# Fitting a helical minibinder to a COMM domain protein

How does a small binder cover a greasy surface while accommodating the charges around its rim? The COMM domain-containing protein of Phytophthora ramorum poses this problem with a site where aliphatic and aromatic side chains lie beside glutamates and a lysine. Every structure and outcome here is computed; nothing has been measured.

Target sequence: MLGKHQGVEALMEQWRRYSAYFDDLCFQLDHMTELSKDLVQVSASLRVTATNATFENVFPQLLAEERGYRRDDAEDLKAAELGSKLLGRRLLLPCRLYLEWDESSCQLVRLNMDVDFLAPINRVLNSLEDAAYVLDQALISVDGSIGKRFS

Starting binder, 66 residues: RTLLERLQREAEDDPEFEEIRRGLVERVARFFRENGSDDDADDERIQARAVAIAEVLLALFYARNQ

Here is the predicted structure of the unmutated complex.
Amino acid sequence: MLGKHQGVEALMEQWRRYSAYFDDLCFQLDHMTELSKDLVQVSASLRVTATNATFENVFPQLLAEERGYRRDDAEDLKAAELGSKLLGRRLLLPCRLYLEWDESSCQLVRLNMDVDFLAPINRVLNSLEDAAYVLDQALISVDGSIGKRFS
Amino acid sequence: RTLLERLQREAEDDPEFEEIRRGLVERVARFFRENGSDDDADDERIQARAVAIAEVLLALFYARNQ
């Protein structure tokens, strides 16, 4: 059966992770676009503030770690420099929410959210290469889904 | 627990919740009346879809600091 509670529950679980790992989470609706008869895209902005909890749970590569990473001195300096630029910074993340409607059951059957971390991090770091470095090792999927750190 | 029940708990802390909810539902319904590609949709179906979408958006708006 499509249109499961899991779509809403999965979205709300991601939202809980965002709330737990960032400060000052604020959702701001921009506009809506009908992509097809039963599919609406909601364009929004997601404002967050990066904190130590953000680094511990989303960007562990920016923390000084002795045994979990084998890095030379130049990489350690780069990670520390990038971390200092991001800590406490307010990020405005472009966000798109996709809502699929099923007319026969009169309910939303699929809910997906896509959050763009690349553009705002690039803007803070003024370097696409550095932004890609931060995101390549981050616990964030390309669509902005936050996972758990493995030990 | 349903999304509506969670929103009702949030509403007890925000005296403007019902006004915001009603306004958002109306805005989404207007979007479908003015910009929707389904010319045959009746008002009852447009309203139901608008309510469903608005409740998701409200949940995101109020589901901070969990």
């Amino acid at each position: 059966m499509l249109g499961k509670h899991q779509g809403v529950e999965a979205l709300m679980e991601q939202w809980r992770r965002y709330s737990a790992y960032f400060d000052d989470l604020c959702f701001q609706l921009d506009h809506m676009t009908e992509l097809s008869k039963d599919l609406v895209q909601v364009s929004a902005s997601l404002r967050v503030t990066a904190t130590n909890a953000t680094f511990e749970n989303v960007f562990p590569q920016l923390l000084a770690e002795e045994r979990g990473y084998r890095r030379d001195d130049a990489e350690d300096l780069k990670a520390a420099e990038l971390g200092s630029k991001l800590l406490g910074r307010r990020l405005l993340l472009p966000c798109r929410l996709y809502l699929e409607w099923d007319e026969s059951s009169c309910q939303l059957v699929r809910l997906n959210m896509d959050v763009d971390f690349l553009a705002p991090i690039n803007r803070v770091l003024n370097s696409l290469e550095d932004a890609a470095y931060v995101l390549d090792q981050a616990l964030i999927s390309v669509d902005g889904s936050i996972g758990k750190r493995f030990s | 627990r349903t999304l509506l029940e969670r929103l009702q708990r949030e509403a007890e802390d925000d005296p403007e919740f019902e006004e915001i909810r009603r306004g958002l539902v109306e805005r989404v319904a207007r979007f479908f009346r003015e910009n929707g590609s389904d010319d045959d949709a009746d008002d009852e179906r447009i309203q139901a879809r608008a309510v469903a979408i608005a409740e998701v958006l409200l949940a995101l708006f109020y589901a901070r600091n969990q």

The binder's second helix lies against target M32 and V40, and its third runs from target W101 to W15. Target residues are always labelled as such; all others are the binder's. Each candidate is made from and compared with the running best, initially the starting design.

## S37D and R49N

Problem: Are S37D and R49N together enhancing, neutral or detrimental for affinity?

Solution: Strongly detrimental, by prediction. S37 normally hydrogen-bonds to target E34, while R49 reaches the target's K37 backbone and W101 ring. The candidate cannot be placed reliably. Aspartate may repel the glutamate, and asparagine may lack reach.

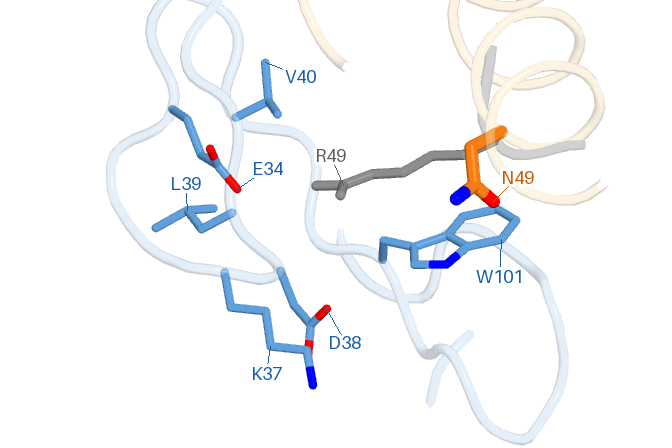
R49N overlaid on the earlier pose near target K37 and W101, with the old side chain gray, the new orange and target residues blue. Dashes in these pictures mark polar contacts in a single prediction; the text counts only contacts that most of the models share.

## F31Y, I53A and L60F

Problem: Any binding benefit from F31Y, I53A and L60F?

Solution: None; they are a major predicted liability. The original residues all make nonpolar contacts, I53 with target M32, L99 and L108. No dependable pose remains. Alanine could leave a cavity, and F60 could crowd target W15 and F27.

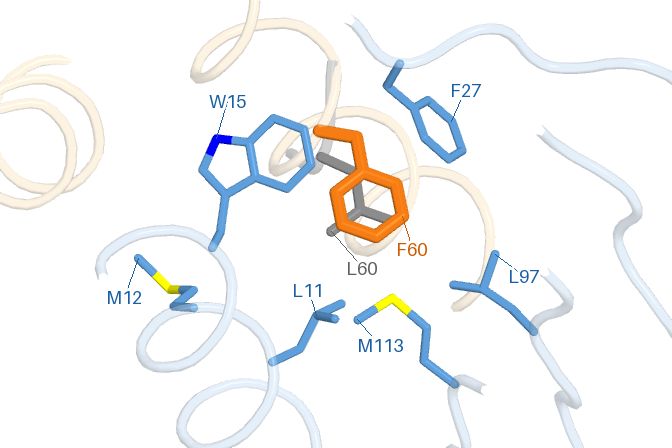
L60F beside target L11, W15 and F27.

## L60M and Q66G

Problem: Does the L60M, Q66G candidate enhance binding?

Solution: No, predicted binding is essentially unaltered. Flexible methionine keeps leucine's contacts with target L11, W15 and F27 and adds target L97. Position 66 has no lasting contact either way. Neither mutation is kept.

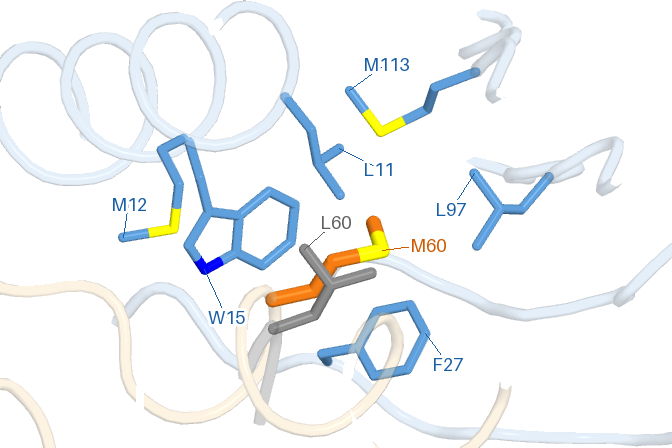
L60M among target W15, F27 and L97.

## E12L, L24I and R64E

Problem: Can E12L, L24I and R64E out-bind the running best?

Solution: No, the candidate is predicted to fall short. E64 meets target L25 and C26 and hydrogen-bonds to the target F27 backbone. However, L57 loses that phenylalanine and position 24 its faint contact with target L29, perhaps outweighing the gain.

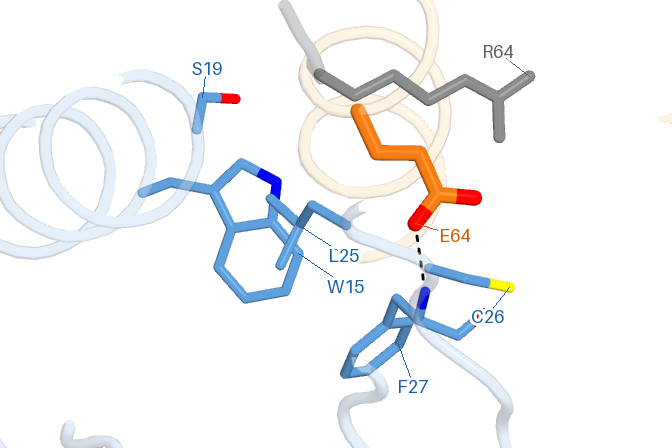
R64E beside target L25, C26 and F27.

## F32L, L60V and R64Y

Problem: How would you classify F32L, L60V and R64Y: enhancing, neutral or detrimental?

Solution: Detrimental to computed affinity. L32 only grazes target V40, and V60 loses target L11 and the backbone hydrogen bond to target W15. The smaller side chains probably underfill the interface, although Y64 settles against target W15 and L25.

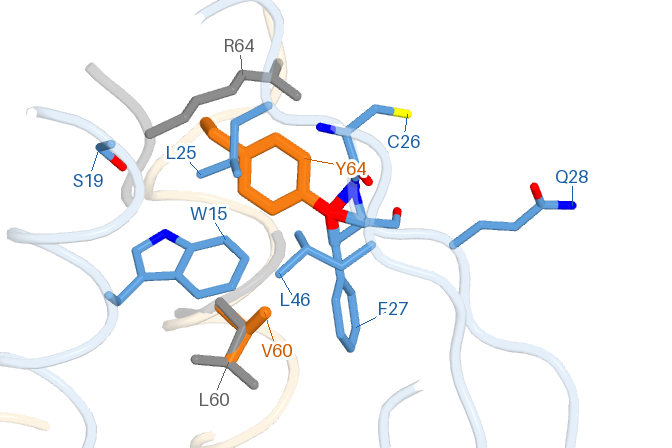
L60V and R64Y near target W15, L25 and F27.

## R45S, L57Q and L60F

Problem: Is anything gained from R45S, L57Q and L60F?

Solution: Nothing; predicted binding suffers severely. L57 and L60 originally share target F27, and the candidate's placement is uncertain. A polar amide and a bulky ring may each suit this greasy patch poorly.

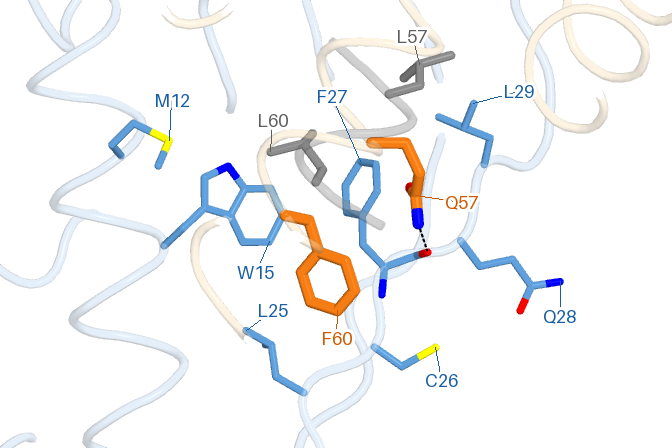
L60F and L57Q near target W15, F27 and L29.

## R49Q, A52D and V56E

Problem: Do R49Q, A52D and V56E enhance binding?

Solution: No, they sharply reduce predicted binding. A52 and V56 normally rest on target L108 and L111. No trustworthy pose emerges, plausibly because acids buried against leucines shed water without finding a compensating charge.

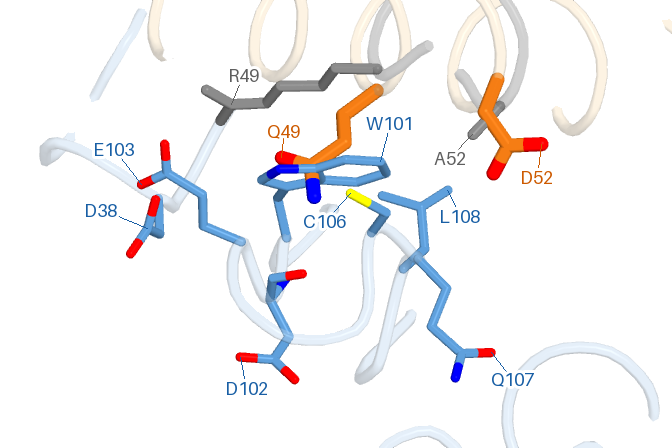
R49Q and A52D overlaid on the earlier pose near target W101 and L108.

## S37I, A48I and R64Y

Problem: Can a candidate with S37I, A48I and R64Y beat the running best?

Solution: No, its modelled binding is weaker. I37 keeps the backbone hydrogen bond to target E34 but lacks serine's bonding hydroxyl. Yet I48 gains packing with target W101, Y64 with target W15, L25 and C26, and R49 pairs with target E34. The contacts do not readily explain the loss.

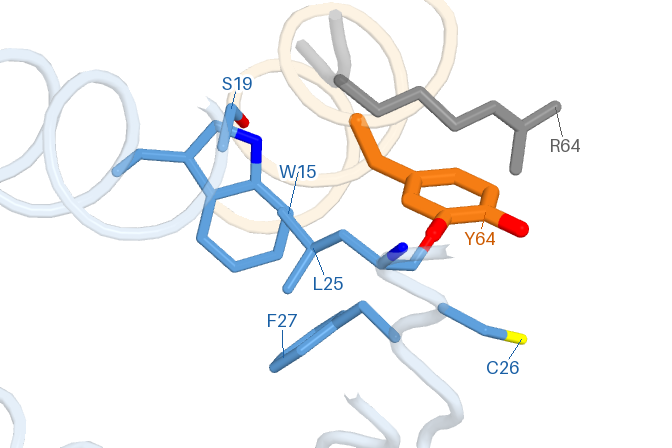
R64Y beside target W15, L25 and C26.

## G36A, R49F and F61D

Problem: Enhancing, neutral or detrimental: where do G36A, R49F and F61D fall?

Solution: Highly detrimental, in the prediction. Phenylalanine cannot donate arginine's hydrogen bond to the target K37 backbone, and D61 brings charge near target F27. Either could matter, but the candidate's binding geometry is unresolved.

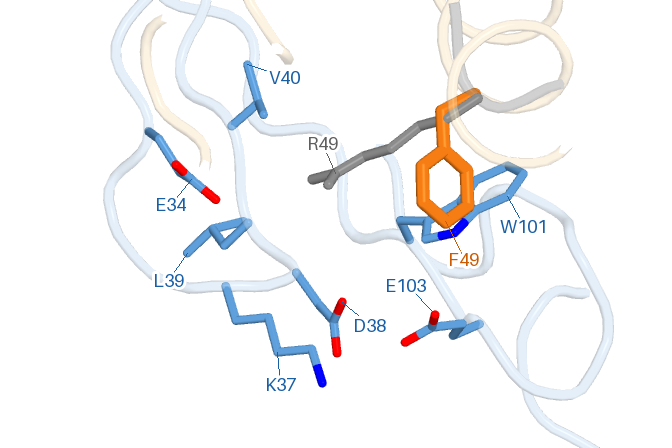
R49F overlaid on the earlier pose near target K37 and W101.

## F32Y, R45Q and R49D

Problem: Any benefit from F32Y, R45Q and R49D?

Solution: None; the expected cost to binding is large. The original arginines lie near an acidic rim that includes target E103, so removing and reversing their charges may cause repulsion. Y32 also adds a hydroxyl by target V40. No reliable pose is available to check this.

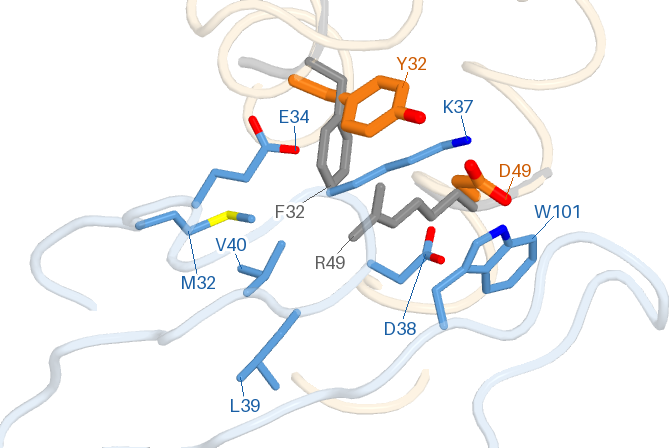
R49D and F32Y overlaid on the earlier pose near target E34, V40 and W101.

## G36R, R49K and V56I

Problem: Does the G36R, R49K, V56I candidate strengthen binding?

Solution: No, computed binding stays about level. K49 retains target W101 and swaps arginine's backbone partner for a salt bridge to target E34, which loses its bond to the S37 side chain. I56 adds target L108. These mutations appear tolerated but are not kept.

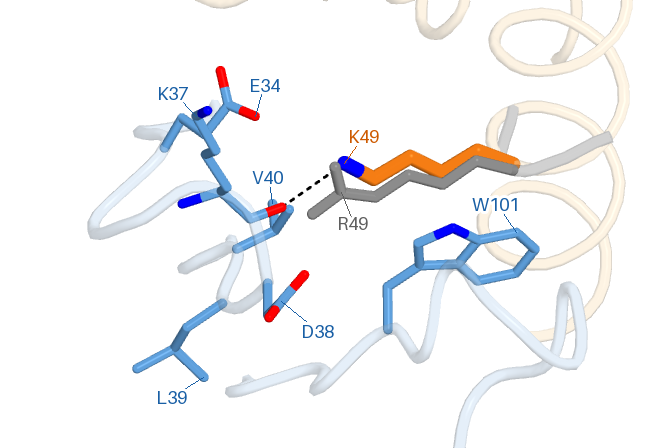
R49K near target E34, K37 and W101.

## R27Y and F61Q

Problem: Can R27Y with F61Q out-bind the running best?

Solution: Yes, it is predicted to. R27 has no stable partner, whereas Y27 lies on target L29 and M32, nonpolar side chains that suit a ring. Q61 also meets target F27 more fully than F61 does. Either may contribute, and both enter the running best.

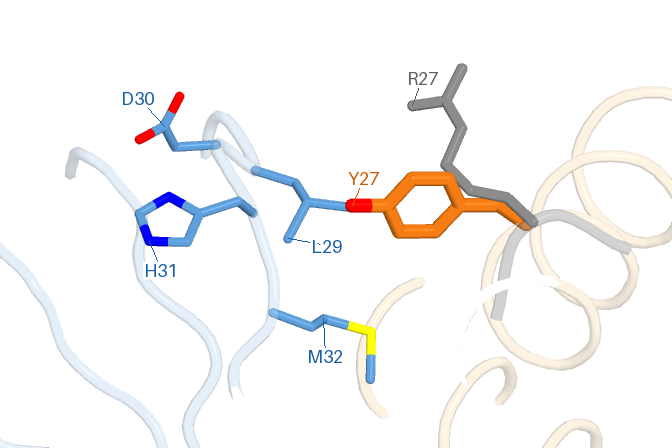
R27Y beside target L29 and M32.

## I20L, L60M and A63Q

Problem: Is the combination of I20L, L60M and A63Q enhancing, neutral or detrimental?

Solution: Enhancing, by prediction. Q63 hydrogen-bonds to target W15, which alanine only brushes. M60 gains target L97 while losing target L11 and its own bond to target W15; L20 stays off the interface. Since L60M ties alongside Q66G, Q63 is a plausible but unproven contributor. All three carry forward.

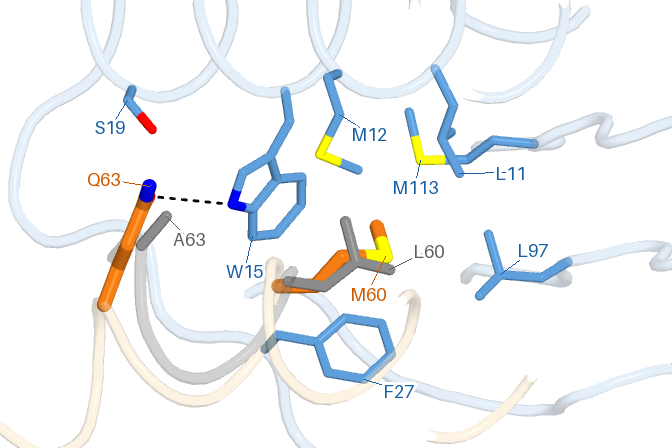
L60M and A63Q near target W15, F27 and L97.

## F31N, A59E and M60Y

Problem: Any binding advantage from F31N, A59E and M60Y?

Solution: None; they are a severe predicted liability. They remove the ring covering target M32, T33 and E34, put charge beside target M12, and enlarge position 60. With the pose in doubt, lost packing, buried charge and crowding all remain possible causes.

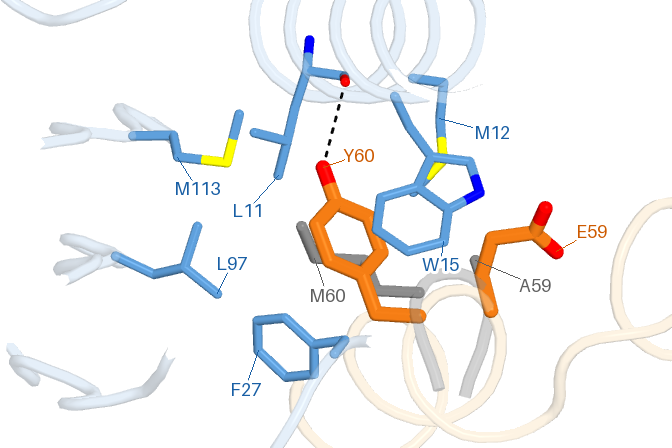
M60Y and A59E near target M12, W15 and F27.

## R45Q and L57Y

Problem: Do R45Q and L57Y improve binding?

Solution: No, modelled binding drops steeply. Q45 gives up a salt bridge with target E103. Y57 leaves target V42 for target L29, hydrogen-bonding to its backbone. Despite new contacts elsewhere, the lost charge pair or tyrosine's bulk may dominate.

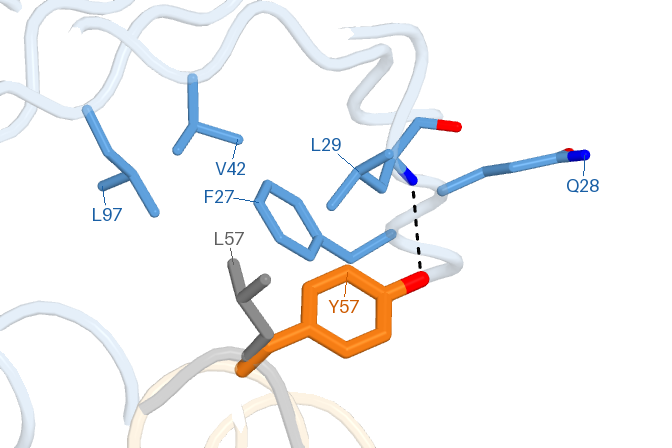
L57Y near target F27, L29 and V42.

## L3M, L57N and R64Q

Problem: Can L3M, L57N and R64Q overtake the running best?

Solution: No, predicted affinity falls far short. Leucine 57 sits firmly against target F27 and V42, which polar N57 merely skims, and M3 loses target V8. A new bond from Q64 to the target F27 backbone apparently cannot repay the lost packing.

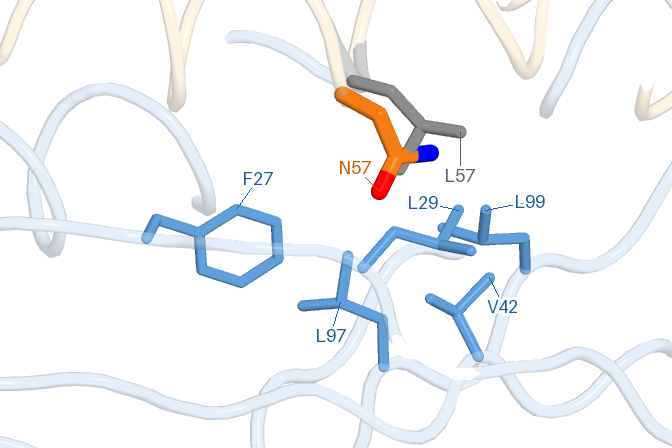
L57N near target F27, V42 and L99.

## L3D, Y27L and M60L

Problem: How do L3D, Y27L and M60L rate: enhancing, neutral or detrimental?

Solution: Detrimental to expected affinity. D3 abandons target V8 and M12, L27 loses target M32, and L60 loses target L97. Each surrenders nonpolar contact, so the cost may be shared.

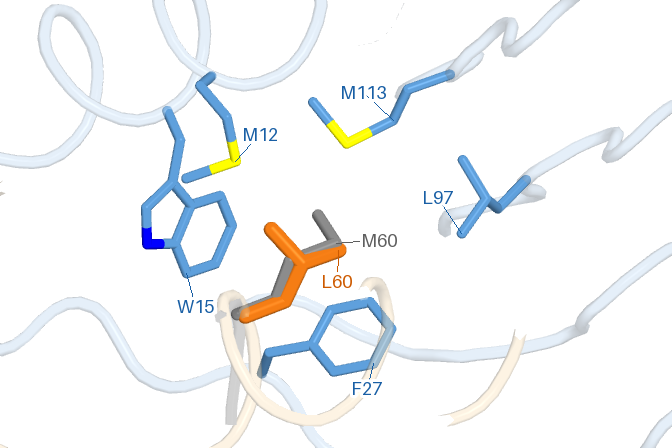
M60L among target W15, F27 and L97.

## L24A, R49H and M60F

Problem: Any gain from L24A, R49H and M60F?

Solution: None; the predicted penalty is heavy. Histidine, shorter and mostly neutral, probably cannot replace arginine at target K37, D38 and W101. Rigid phenylalanine may fit poorly among target W15, F27 and L97. The candidate finds no convincing placement.

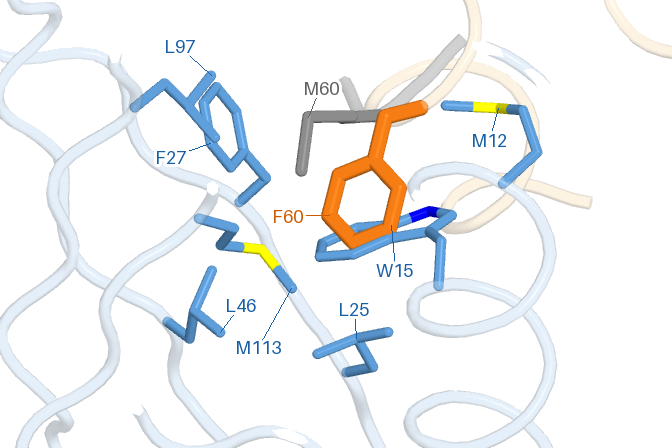
M60F overlaid on the earlier pose near target W15, F27 and L97.

## Q8L, E18R and L57I

Problem: Does the Q8L, E18R, L57I candidate enhance binding?

Solution: Yes, it enhances predicted binding. I57 keeps target V42 and trades target F27 for target L29, so its branching may fit better. L8 and R18 have no lasting target contact, but T2 and the L3 backbone now hydrogen-bond to target E9, possibly an indirect effect. Credit cannot be divided, and all three are kept.

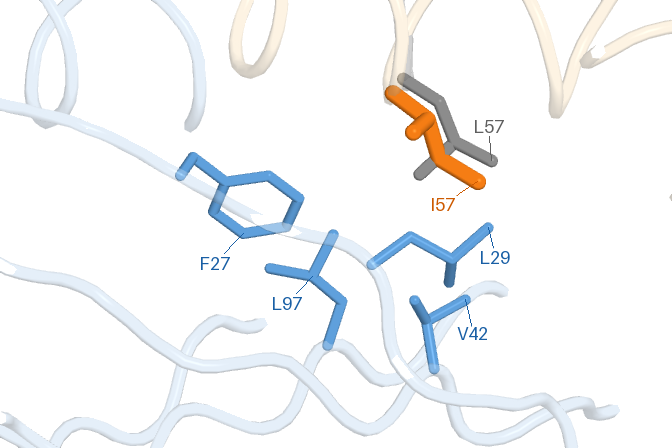
L57I among target F27, L29 and V42.

## The resulting design

The best design carries Q8L, E18R, I20L, R27Y, L57I, L60M, F61Q and A63Q. It is predicted to bind far better than the start, with a confidently modelled interface.

Final sequence: RTLLERLLREAEDDPEFRELRRGLVEYVARFFRENGSDDDADDERIQARAVAIAEVILAMQYQRNQ

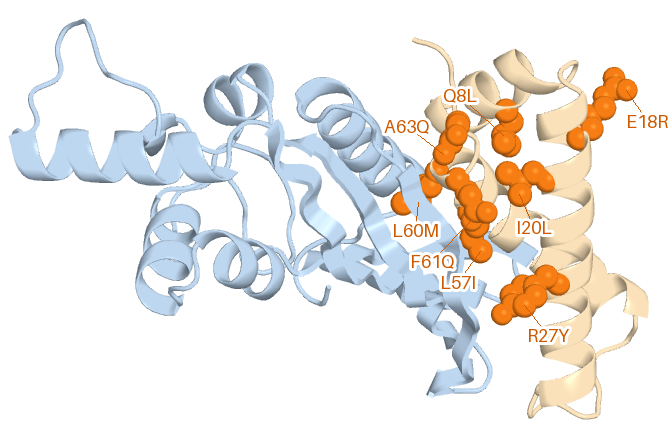
The final complex, with the target pale blue, the binder pale orange and side chains that differ from the start as orange spheres.

## What does this target want?

The predictions favor a closely fitted nonpolar core, although grouped mutations make each preference an inference. On the third helix, that means small A52 and A59, aliphatic residues at 53, 56 and 57, and methionine or leucine at 60. On the second, Y27, F31 and F32 cover the target around L29, M32 and V40.

At the rim, they favor a long positive side chain at 49 beside target W101, and arginine at 45 near target E103. Hydrogen bonds from T2, S37 and Q61 and a salt bridge from D38 to target K37 complete the edge.

They disfavor candidates with acids at 52, 56 or 59, amides or tyrosine at 57, rings at 60, smaller core side chains, or no positive charge at 49. Extra contacts from loop position 64 never accompany an improvement, so the fit of the core appears to matter more than reaching additional surface there.